Mutations in a nanobody modelled against a Solitalea RES superfamily protein

The target is a RES superfamily protein from Solitalea, or possibly one domain of it: MNIYRISRNPVINNASVEGRWNLGGSYVKYASESRALACMENLVHMGGILPSADYYLLTIELPANYSCLVLKEDQLPKNWRTNLYYTRRLGDDWYEANESLILQVPSCVMSDEYNFLIHAKHEQFQQVRFKTTPFAFDFRVF

The starting nanobody, numbered sequentially like the target, is: EVQLVESGGGLVQAGGSLRLSCVASGINRRSYFNAWYRQPPGNERDWVATIFPRSISYADSVKGRFTVSRDNAKNTLYLQMNSLEPEDTATYYCWDLGHDIWGQGTLVTVSS

Computed backbone of the complex, before any changes:
């Protein structure tokens, strides 16, 4: 199964800054179920300004038997999109437990679509394969 | 087999108190967080509170009145409900993230 990350730094095994589902310093990276979603997840943080930096598409192949904890939207508080304290604590609990490679979470950007947190300290991480290709945003979306 | 069983529900007058219990079997309680939800009659299931390893988060409607605790030795999650109001009438459920399972629920009825 393939998941997708668009970023300036095509590395998935180092520490991250704080995100919606993680505390800062955690060894997690975000990917999306599709290239289109990965693109949208970047665009919402760009303020309509075409970046001058190079971006990369990381195509991430998960092992066939990957362990996954799936969060469904109906299992979250109704205000989960704005309750970052809650989502960060939930993600940190999953990270510290280290019982699955993947935490699959609802996208805040696109209803009924999912993002994937990849646990770089999980034993199955060694089975994750990646390839990196250059990525360019279409200038018309800015 | 992983199971959650809620108990301690019943009929109580407004202003009263009640303590709910959720006993887990076949579950590693340390791996994931647990939560209380409630479903008022004819309504959707609402979040009540979540216990994390180092903190607790409450819905605004229950802050200061409800207290969550966990006894890891007994695999039991508790909900202490004080200053109960008729609007707290619901079936109360516990939930375990790691196994994505719910208990059968326990009914709390608060009379005015």
């Amino acid at each position: 199964m393939n998941i997708y990350r668009i970023s300036r730094n095509p590395v998935i095994n180092n520490a991250s800054v704080e995100g919606r589902w993680n505390l800062g310093g955690s060894y997690v990276k975000y990917a999306s179920e599709s290239r289109a979603l990965a693109c949208m997840e970047n665009l919402v943080h760009m303020g309509g300004i075409l970046p001058s930096a190079d971006y990369y598409l990381l195509t991430i192949e998960l092992p066939a038997n990957y362990s996954c904890l799936v969060l469904k939207e109906d299992q979250l508080p109704k205000n989960w999109r704005t309750n970052l304290y809650y989502t960060r604590r939930l993600g940190d609990d999953w990270y510290e437990a280290n019982e699955s490679l993947i935490l699959q979470v609802p996208s805040c950007v696109m209803s009924d679509e999912y993002n994937f947190l990849i646990h770089a300290k999980h034993e199955q991480f060694q089975q994750v394969r990646f390839k990196t290709t250059p990525f360019a945003f279409d200038f018309r979306v800015f | 087999e992983v199971q959650l069983v809620e108990s301690g529900g019943g009929l109580v007058q407004a202003g009263g108190s009640l303590r709910l219990s959720c006993v887990a079997s076949g579950i590693n309680r340390r791996s994931y967080f647990n939560a209380w939800y409630r479903q008022p009659p004819g309504n959707e299931r609402d979040w009540v509170a979540t216990i994390f390893p180092r903190s607790i988060s409450y819905a605004d409607s229950v802050k200061g009145r409800f207290t969550v605790s966990r006894d890891n030795a007994k695999n039991t999650l508790y909900l202490q409900m004080n200053s109960l109001e008729p609007e707290d009438t619901a079936t109360y459920y516990c939930w375990d993230l790691g196994h994505d399972i719910w208990g059968q629920g326990t009914l709390v009825t608060v009379s005015s």

All structures and binding effects here come from calculation, not experiment.

The first design has tyrosine in place of Phe52, phenylalanine in place of Ser57 and arginine in place of Gly98, and is predicted to bind more weakly than the starting nanobody. Phe52, in CDR2, originally rests against the target's helical Tyr86, Arg89 and Leu90. The mutant cannot be placed reliably, so contacts offer no explanation, and the start remains the parent sequence.

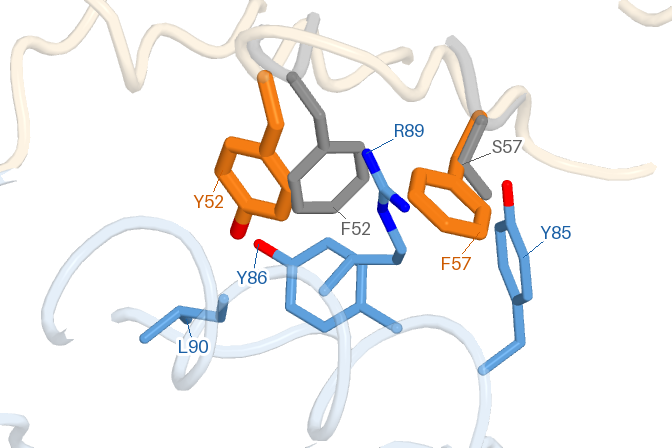
Tyr52 and Phe57 near target Tyr85, Tyr86, Arg89 and Leu90, with old side chains gray, new ones orange and target residues blue. Only one of the repeated predictions is pictured each time, with dashes for its possible hydrogen bonds; only those that persist from model to model count as bonds in the text.

With arginine in place of Tyr32, phenylalanine in place of Ser57, arginine in place of Gly98 and asparagine in place of Asp100, the modelled interaction gets stronger. The nanobody shifts, and Phe57 lies against target Tyr85, Tyr86, Arg89 and Leu90, a surface suited to an aromatic ring that serine left unused. Arg32 forms a salt bridge with target Glu99, and Arg98 hydrogen-bonds to that glutamate's backbone. These gains plausibly outweigh losses that include position 100's hydrogen bond to target Gln75. This design becomes the parent sequence.

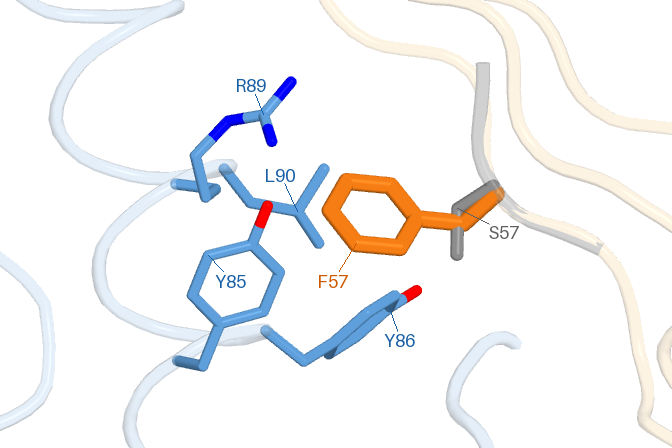
Phenylalanine in place of Ser57, beside target Tyr85, Tyr86, Arg89 and Leu90.

A design with valine in place of Phe33, tyrosine in place of Phe52 and proline in place of Leu97 is predicted to bind much more weakly. In the parent sequence, Phe33 of CDR1 contacts target Leu69, Trp94 and Glu99. A smaller side chain there or a constrained CDR3 backbone could be responsible, but the mutant's position is too uncertain to tell.

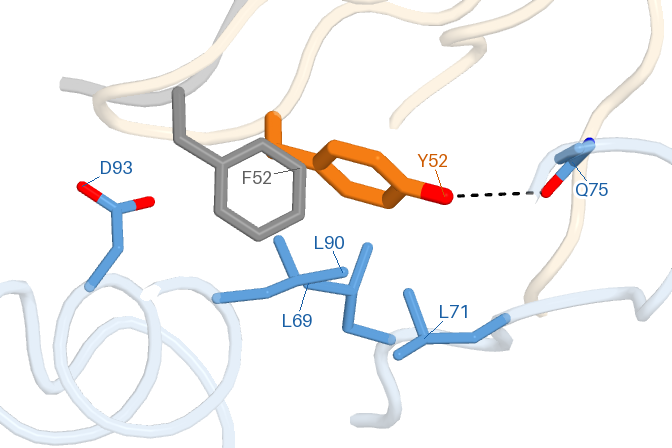
Tyrosine in place of Phe52, with target Leu69, Leu71, Gln75, Leu90 and Asp93.

Tyrosine in place of Phe33, methionine in place of Thr50 and serine in place of Arg54 make the modelled interaction weaker. Tyr33 keeps only target Leu69 among its partners, and Ser54 hydrogen-bonds to target Asp93 without arginine's salt bridges. Met50 reaches target Gln75, apparently too little compensation. The parent sequence stays.

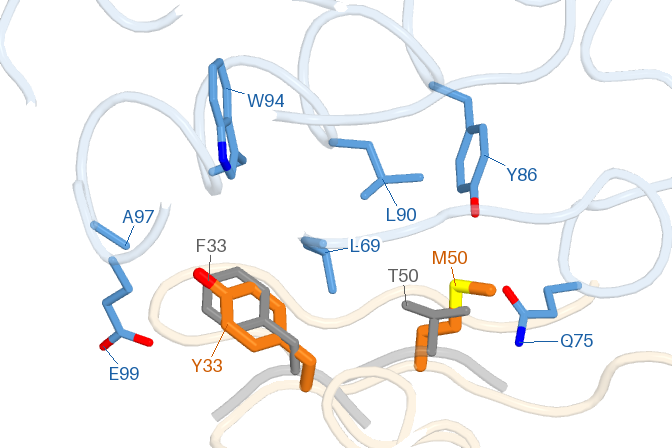
Tyr33 and Met50 among target Leu69, Gln75, Tyr86, Leu90, Trp94 and Glu99.

Asparagine in place of Phe33, proline in place of Thr50 and glycine in place of Asn100 give a design predicted to bind much more weakly. No dependable complex emerges. Thr50 and Asn100 only graze the target in the parent sequence, so the lost aromatic ring is one suspect, though proline could also distort the nanobody's strand.

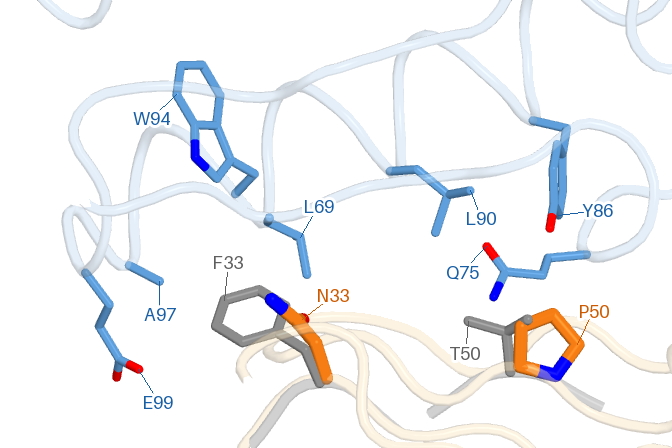
Asn33 and Pro50 near target Leu69, Gln75, Tyr86, Leu90 and Trp94.

With glycine in place of Arg54, aspartate in place of Ser55 and threonine in place of Ile56, the nanobody is predicted to bind more tightly. Position 54 gives up salt bridges to target Asp92 and Asp93, while Asp55 pairs with the oppositely charged target Arg89. The nanobody moves again, and Arg32 leaves target Glu99. Two of its starting contacts return: Asp46 with target Lys78, and Thr50 with target Tyr86. The benefit may lie in this repositioning, and all three mutations are carried forward.

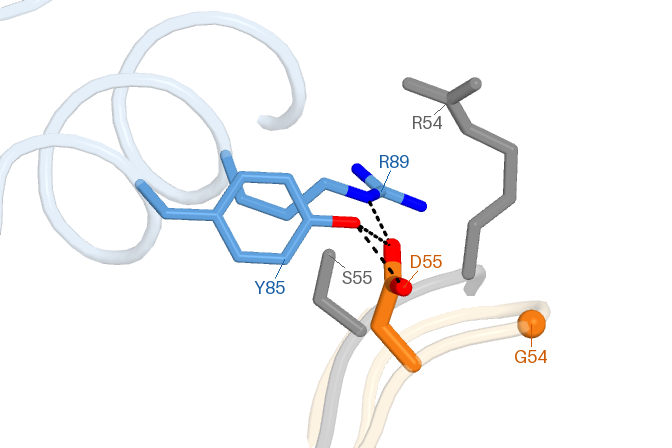
Glycine in place of Arg54 and aspartate in place of Ser55, near target Tyr85 and Arg89.

Tyrosine in place of Phe52, lysine in place of Pro53 and lysine in place of His99 make the modelled interaction much stronger. Tyr52 adds hydrogen bonds to target Asp92 and the Asp93 backbone, which phenylalanine's ring cannot make. Lys53 forms salt bridges with target Asp92 and Glu96, and Lys99 with target Glu99, matching positive charges to an acidic surface. Phe33 also settles against target Tyr86 and Arg89. Tyr52 appeared earlier in designs predicted to bind more weakly, so its value may depend on its neighbours. This is the new parent sequence.

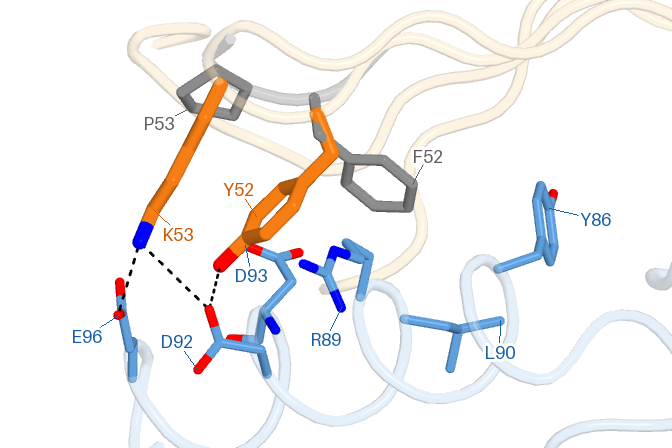
Tyr52 and Lys53 beside target Arg89, Asp92, Asp93 and Glu96.

The design with proline in place of Phe33, lysine in place of Tyr52 and leucine in place of Arg98 is predicted to bind much more weakly. It has no trustworthy modelled position. The mutations remove two rings that lie on the target helix and the arginine now paired with target Asp93, and any of these losses could matter.

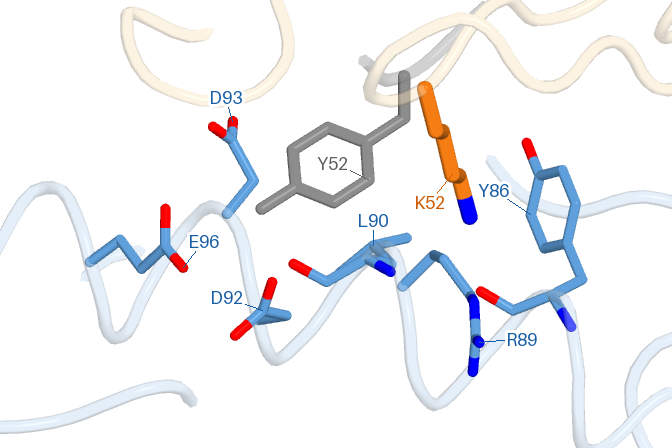
Lysine in place of Tyr52, near target Arg89, Asp92, Asp93 and Glu96.

Phenylalanine in place of Tyr52, serine in place of Asp55 and serine in place of Arg98 also leave the modelled interaction much weaker. Phe52 still contacts the helix but lacks tyrosine's hydrogen bonds. The serines lose the salt bridges to target Arg89 and Asp93, and Lys53 parts from target Asp92. Ring contact alone seems insufficient without this polar network.

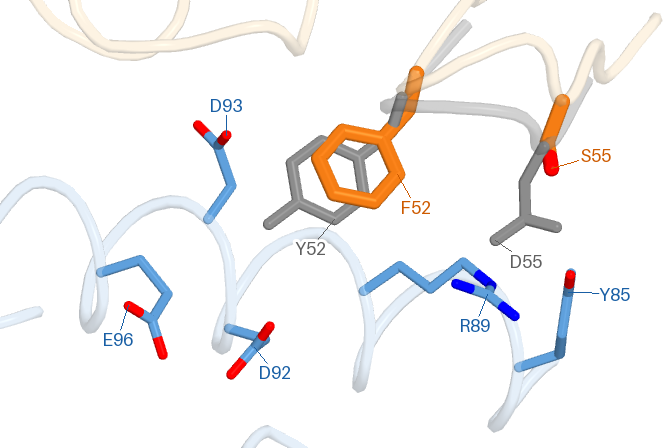
Phe52 and Ser55 near target Tyr85, Arg89, Asp92 and Asp93.

With proline in place of Tyr52, glycine in place of Phe57 and lysine in place of Arg98, predicted binding is much weaker. Neither Pro52 nor Gly57 holds a steady contact, and the nanobody shifts. Lys98 keeps the positive charge but not the salt bridge to target Asp93, merely brushing target Glu99.

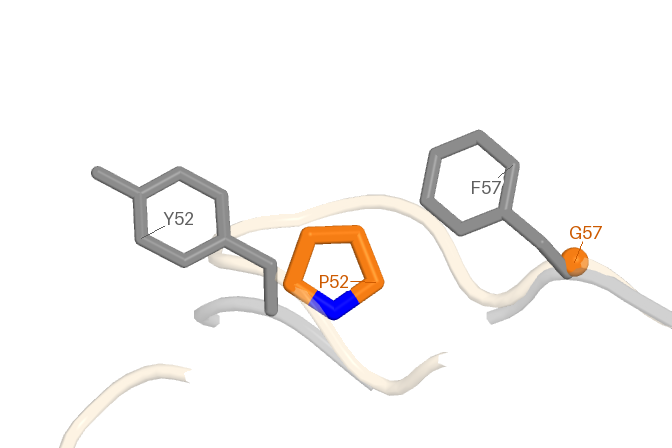
Proline in place of Tyr52 and glycine in place of Phe57, with no target residue near enough to show.

Glycine in place of Phe33, arginine in place of Asp55 and isoleucine in place of Phe57 yield a much weaker modelled interaction. The complex is too uncertain to read. Two rings are gone, and Arg55 would bring positive charge toward target Arg89, where repulsion is plausible.

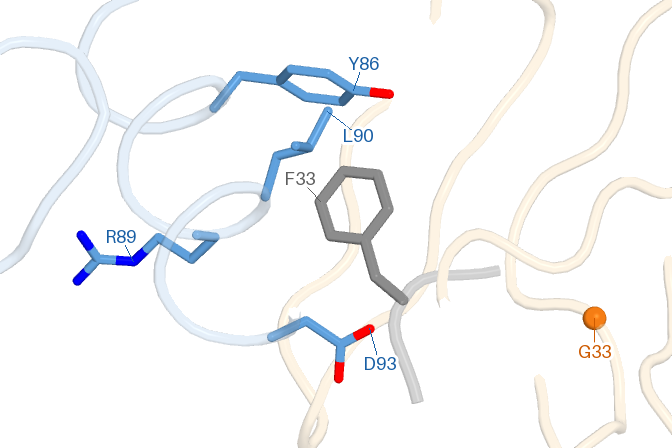
Glycine in place of Phe33, near target Tyr86, Arg89, Leu90 and Asp93.

A design with lysine in place of Arg32, leucine in place of Phe33 and histidine in place of Arg98 is predicted to bind much more weakly. Position 32 stays peripheral. Leu33 reaches target Leu90 and Asp93 but not Tyr86 or Arg89, and the largely neutral His98 touches target Asp93 without a salt bridge. Even these moderate changes in size and charge appear costly together.

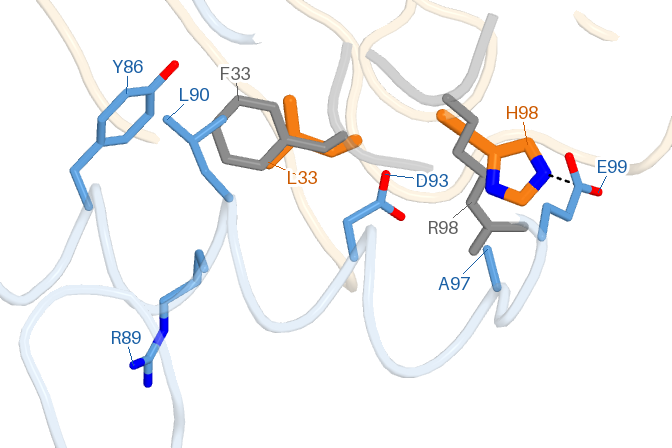
Leu33 and His98 with target Tyr86, Arg89, Leu90, Asp93 and Ala97.

With leucine in place of Arg29, asparagine in place of Ser31 and serine in place of Gly54, the modelled interaction gets stronger. Positions 29 and 54 make no lasting contact before or after, and position 31 only grazes target Asp93. Framework Tyr37 gains a hydrogen bond to the backbone of target Leu76, but the mutated residues' own contacts do not explain the result. This design becomes the parent sequence.

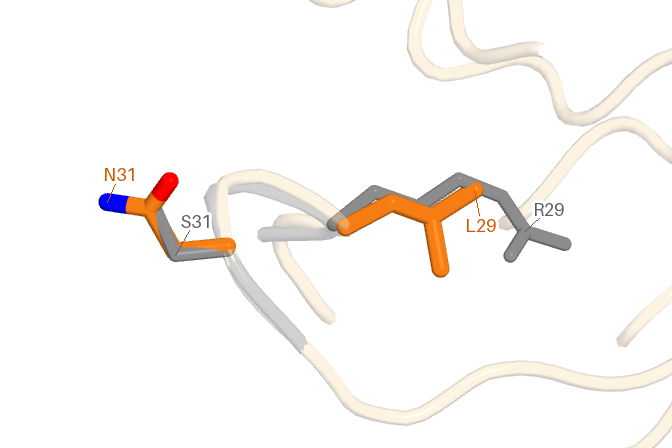
Asparagine in place of Ser31 and leucine in place of Arg29, with no target residue within drawing range.

Glutamate in place of Arg32, valine in place of Leu97 and isoleucine in place of Asn100 are together predicted to make binding much weaker. Glu32 puts negative charge near target Asp93, and the shorter Val97 no longer reaches target Leu69. Asn100 in the parent sequence hydrogen-bonds to target Gln75 and the Val70 backbone, whereas isoleucine offers only nonpolar contact with this strand.

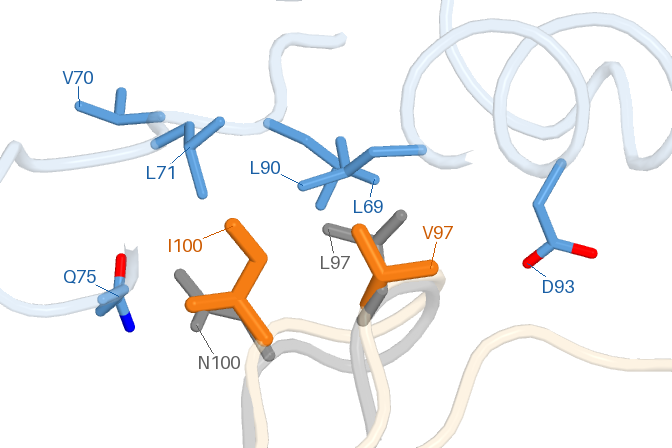
Ile100 and Val97 near target Leu69, Val70, Leu71, Gln75 and Leu90.

With tyrosine in place of Arg32, phenylalanine in place of Trp95 and glutamine in place of Asn100, the modelled interaction gets much weaker. Tyr32 remains marginal, the smaller Phe95 loses target Leu71, and the longer Gln100 keeps target Gln75 but misses the Val70 backbone. Arg98 switches from target Asp93 to Glu99, and Lys99 loses its salt bridge, suggesting a disturbance across CDR3.

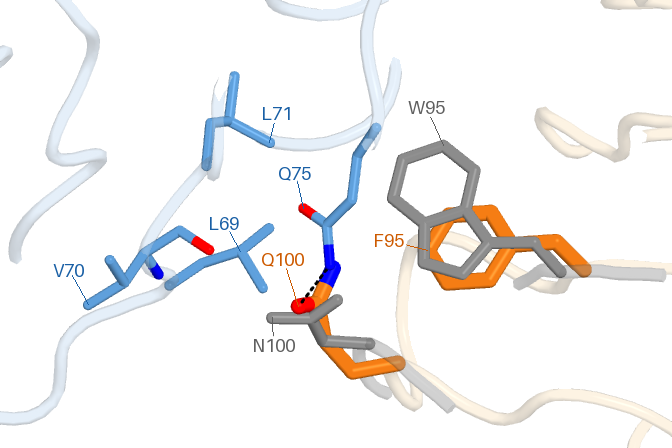
Gln100 and Phe95 beside target Leu69, Val70, Leu71 and Gln75.

Arginine in place of Tyr52, valine in place of Arg98 and histidine in place of Asn100 give a design predicted to bind more weakly. Arg52 pairs with target Asp92 and Asp93, perhaps offsetting the charge lost at position 98, but crowds the like-charged target Arg89. Lys53 loses target Asp92, and His100 keeps the hydrogen bond to the target's Val70 backbone but not to Gln75. The parent sequence is retained.

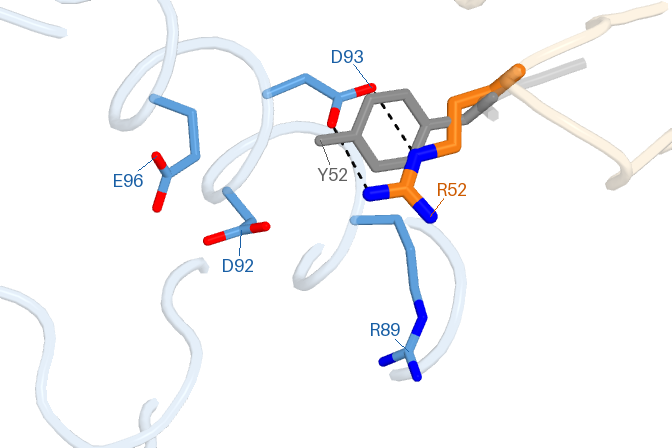
Arginine in place of Tyr52, among target Arg89, Asp92, Asp93 and Glu96.

The best design is the one that introduced Leu29, Asn31 and Ser54. It has a confidently modelled interface and is predicted to bind much more tightly than the start: EVQLVESGGGLVQAGGSLRLSCVASGINLRNRFNAWYRQPPGNERDWVATIYKSDTFYADSVKGRFTVSRDNAKNTLYLQMNSLEPEDTATYYCWDLRKNIWGQGTLVTVSS

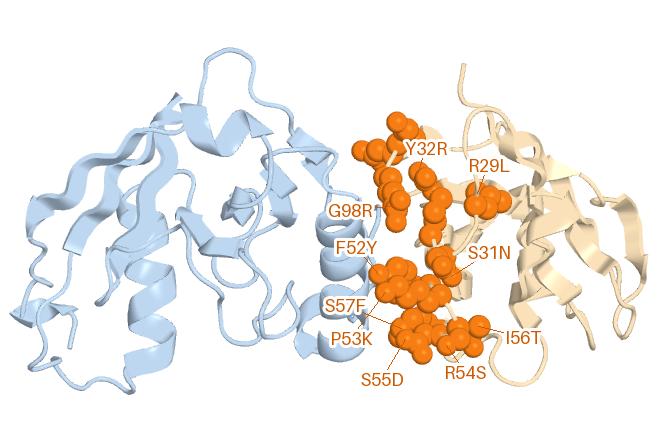
The final complex, with the target pale blue, the nanobody pale orange and side chains that differ from the start as orange spheres.

The predictions favor aromatic rings along the target helix from Tyr85 to Asp93: phenylalanine at nanobody positions 33 and 57, and tyrosine at 52, where its hydroxyl can bond. They also favor locally matched charges, with Lys53, Arg98 and Lys99 facing the target's Asp92, Asp93, Glu96 and Glu99, and Asp55 and Asp46 facing its Arg89 and Lys78. The target stretch from Leu69 to Pro77 suits bulky Trp47, Trp95 and Leu97, with hydrogen bonds from Tyr37 and Asn100, while Thr50 bonds to target Tyr86. Because mutations always came in groups, each preference is an inference. The models argue against replacing Phe33 or Arg98, shrinking the hydrophobic side chains, and placing positive charge beside target Arg89 or negative charge beside target Asp93.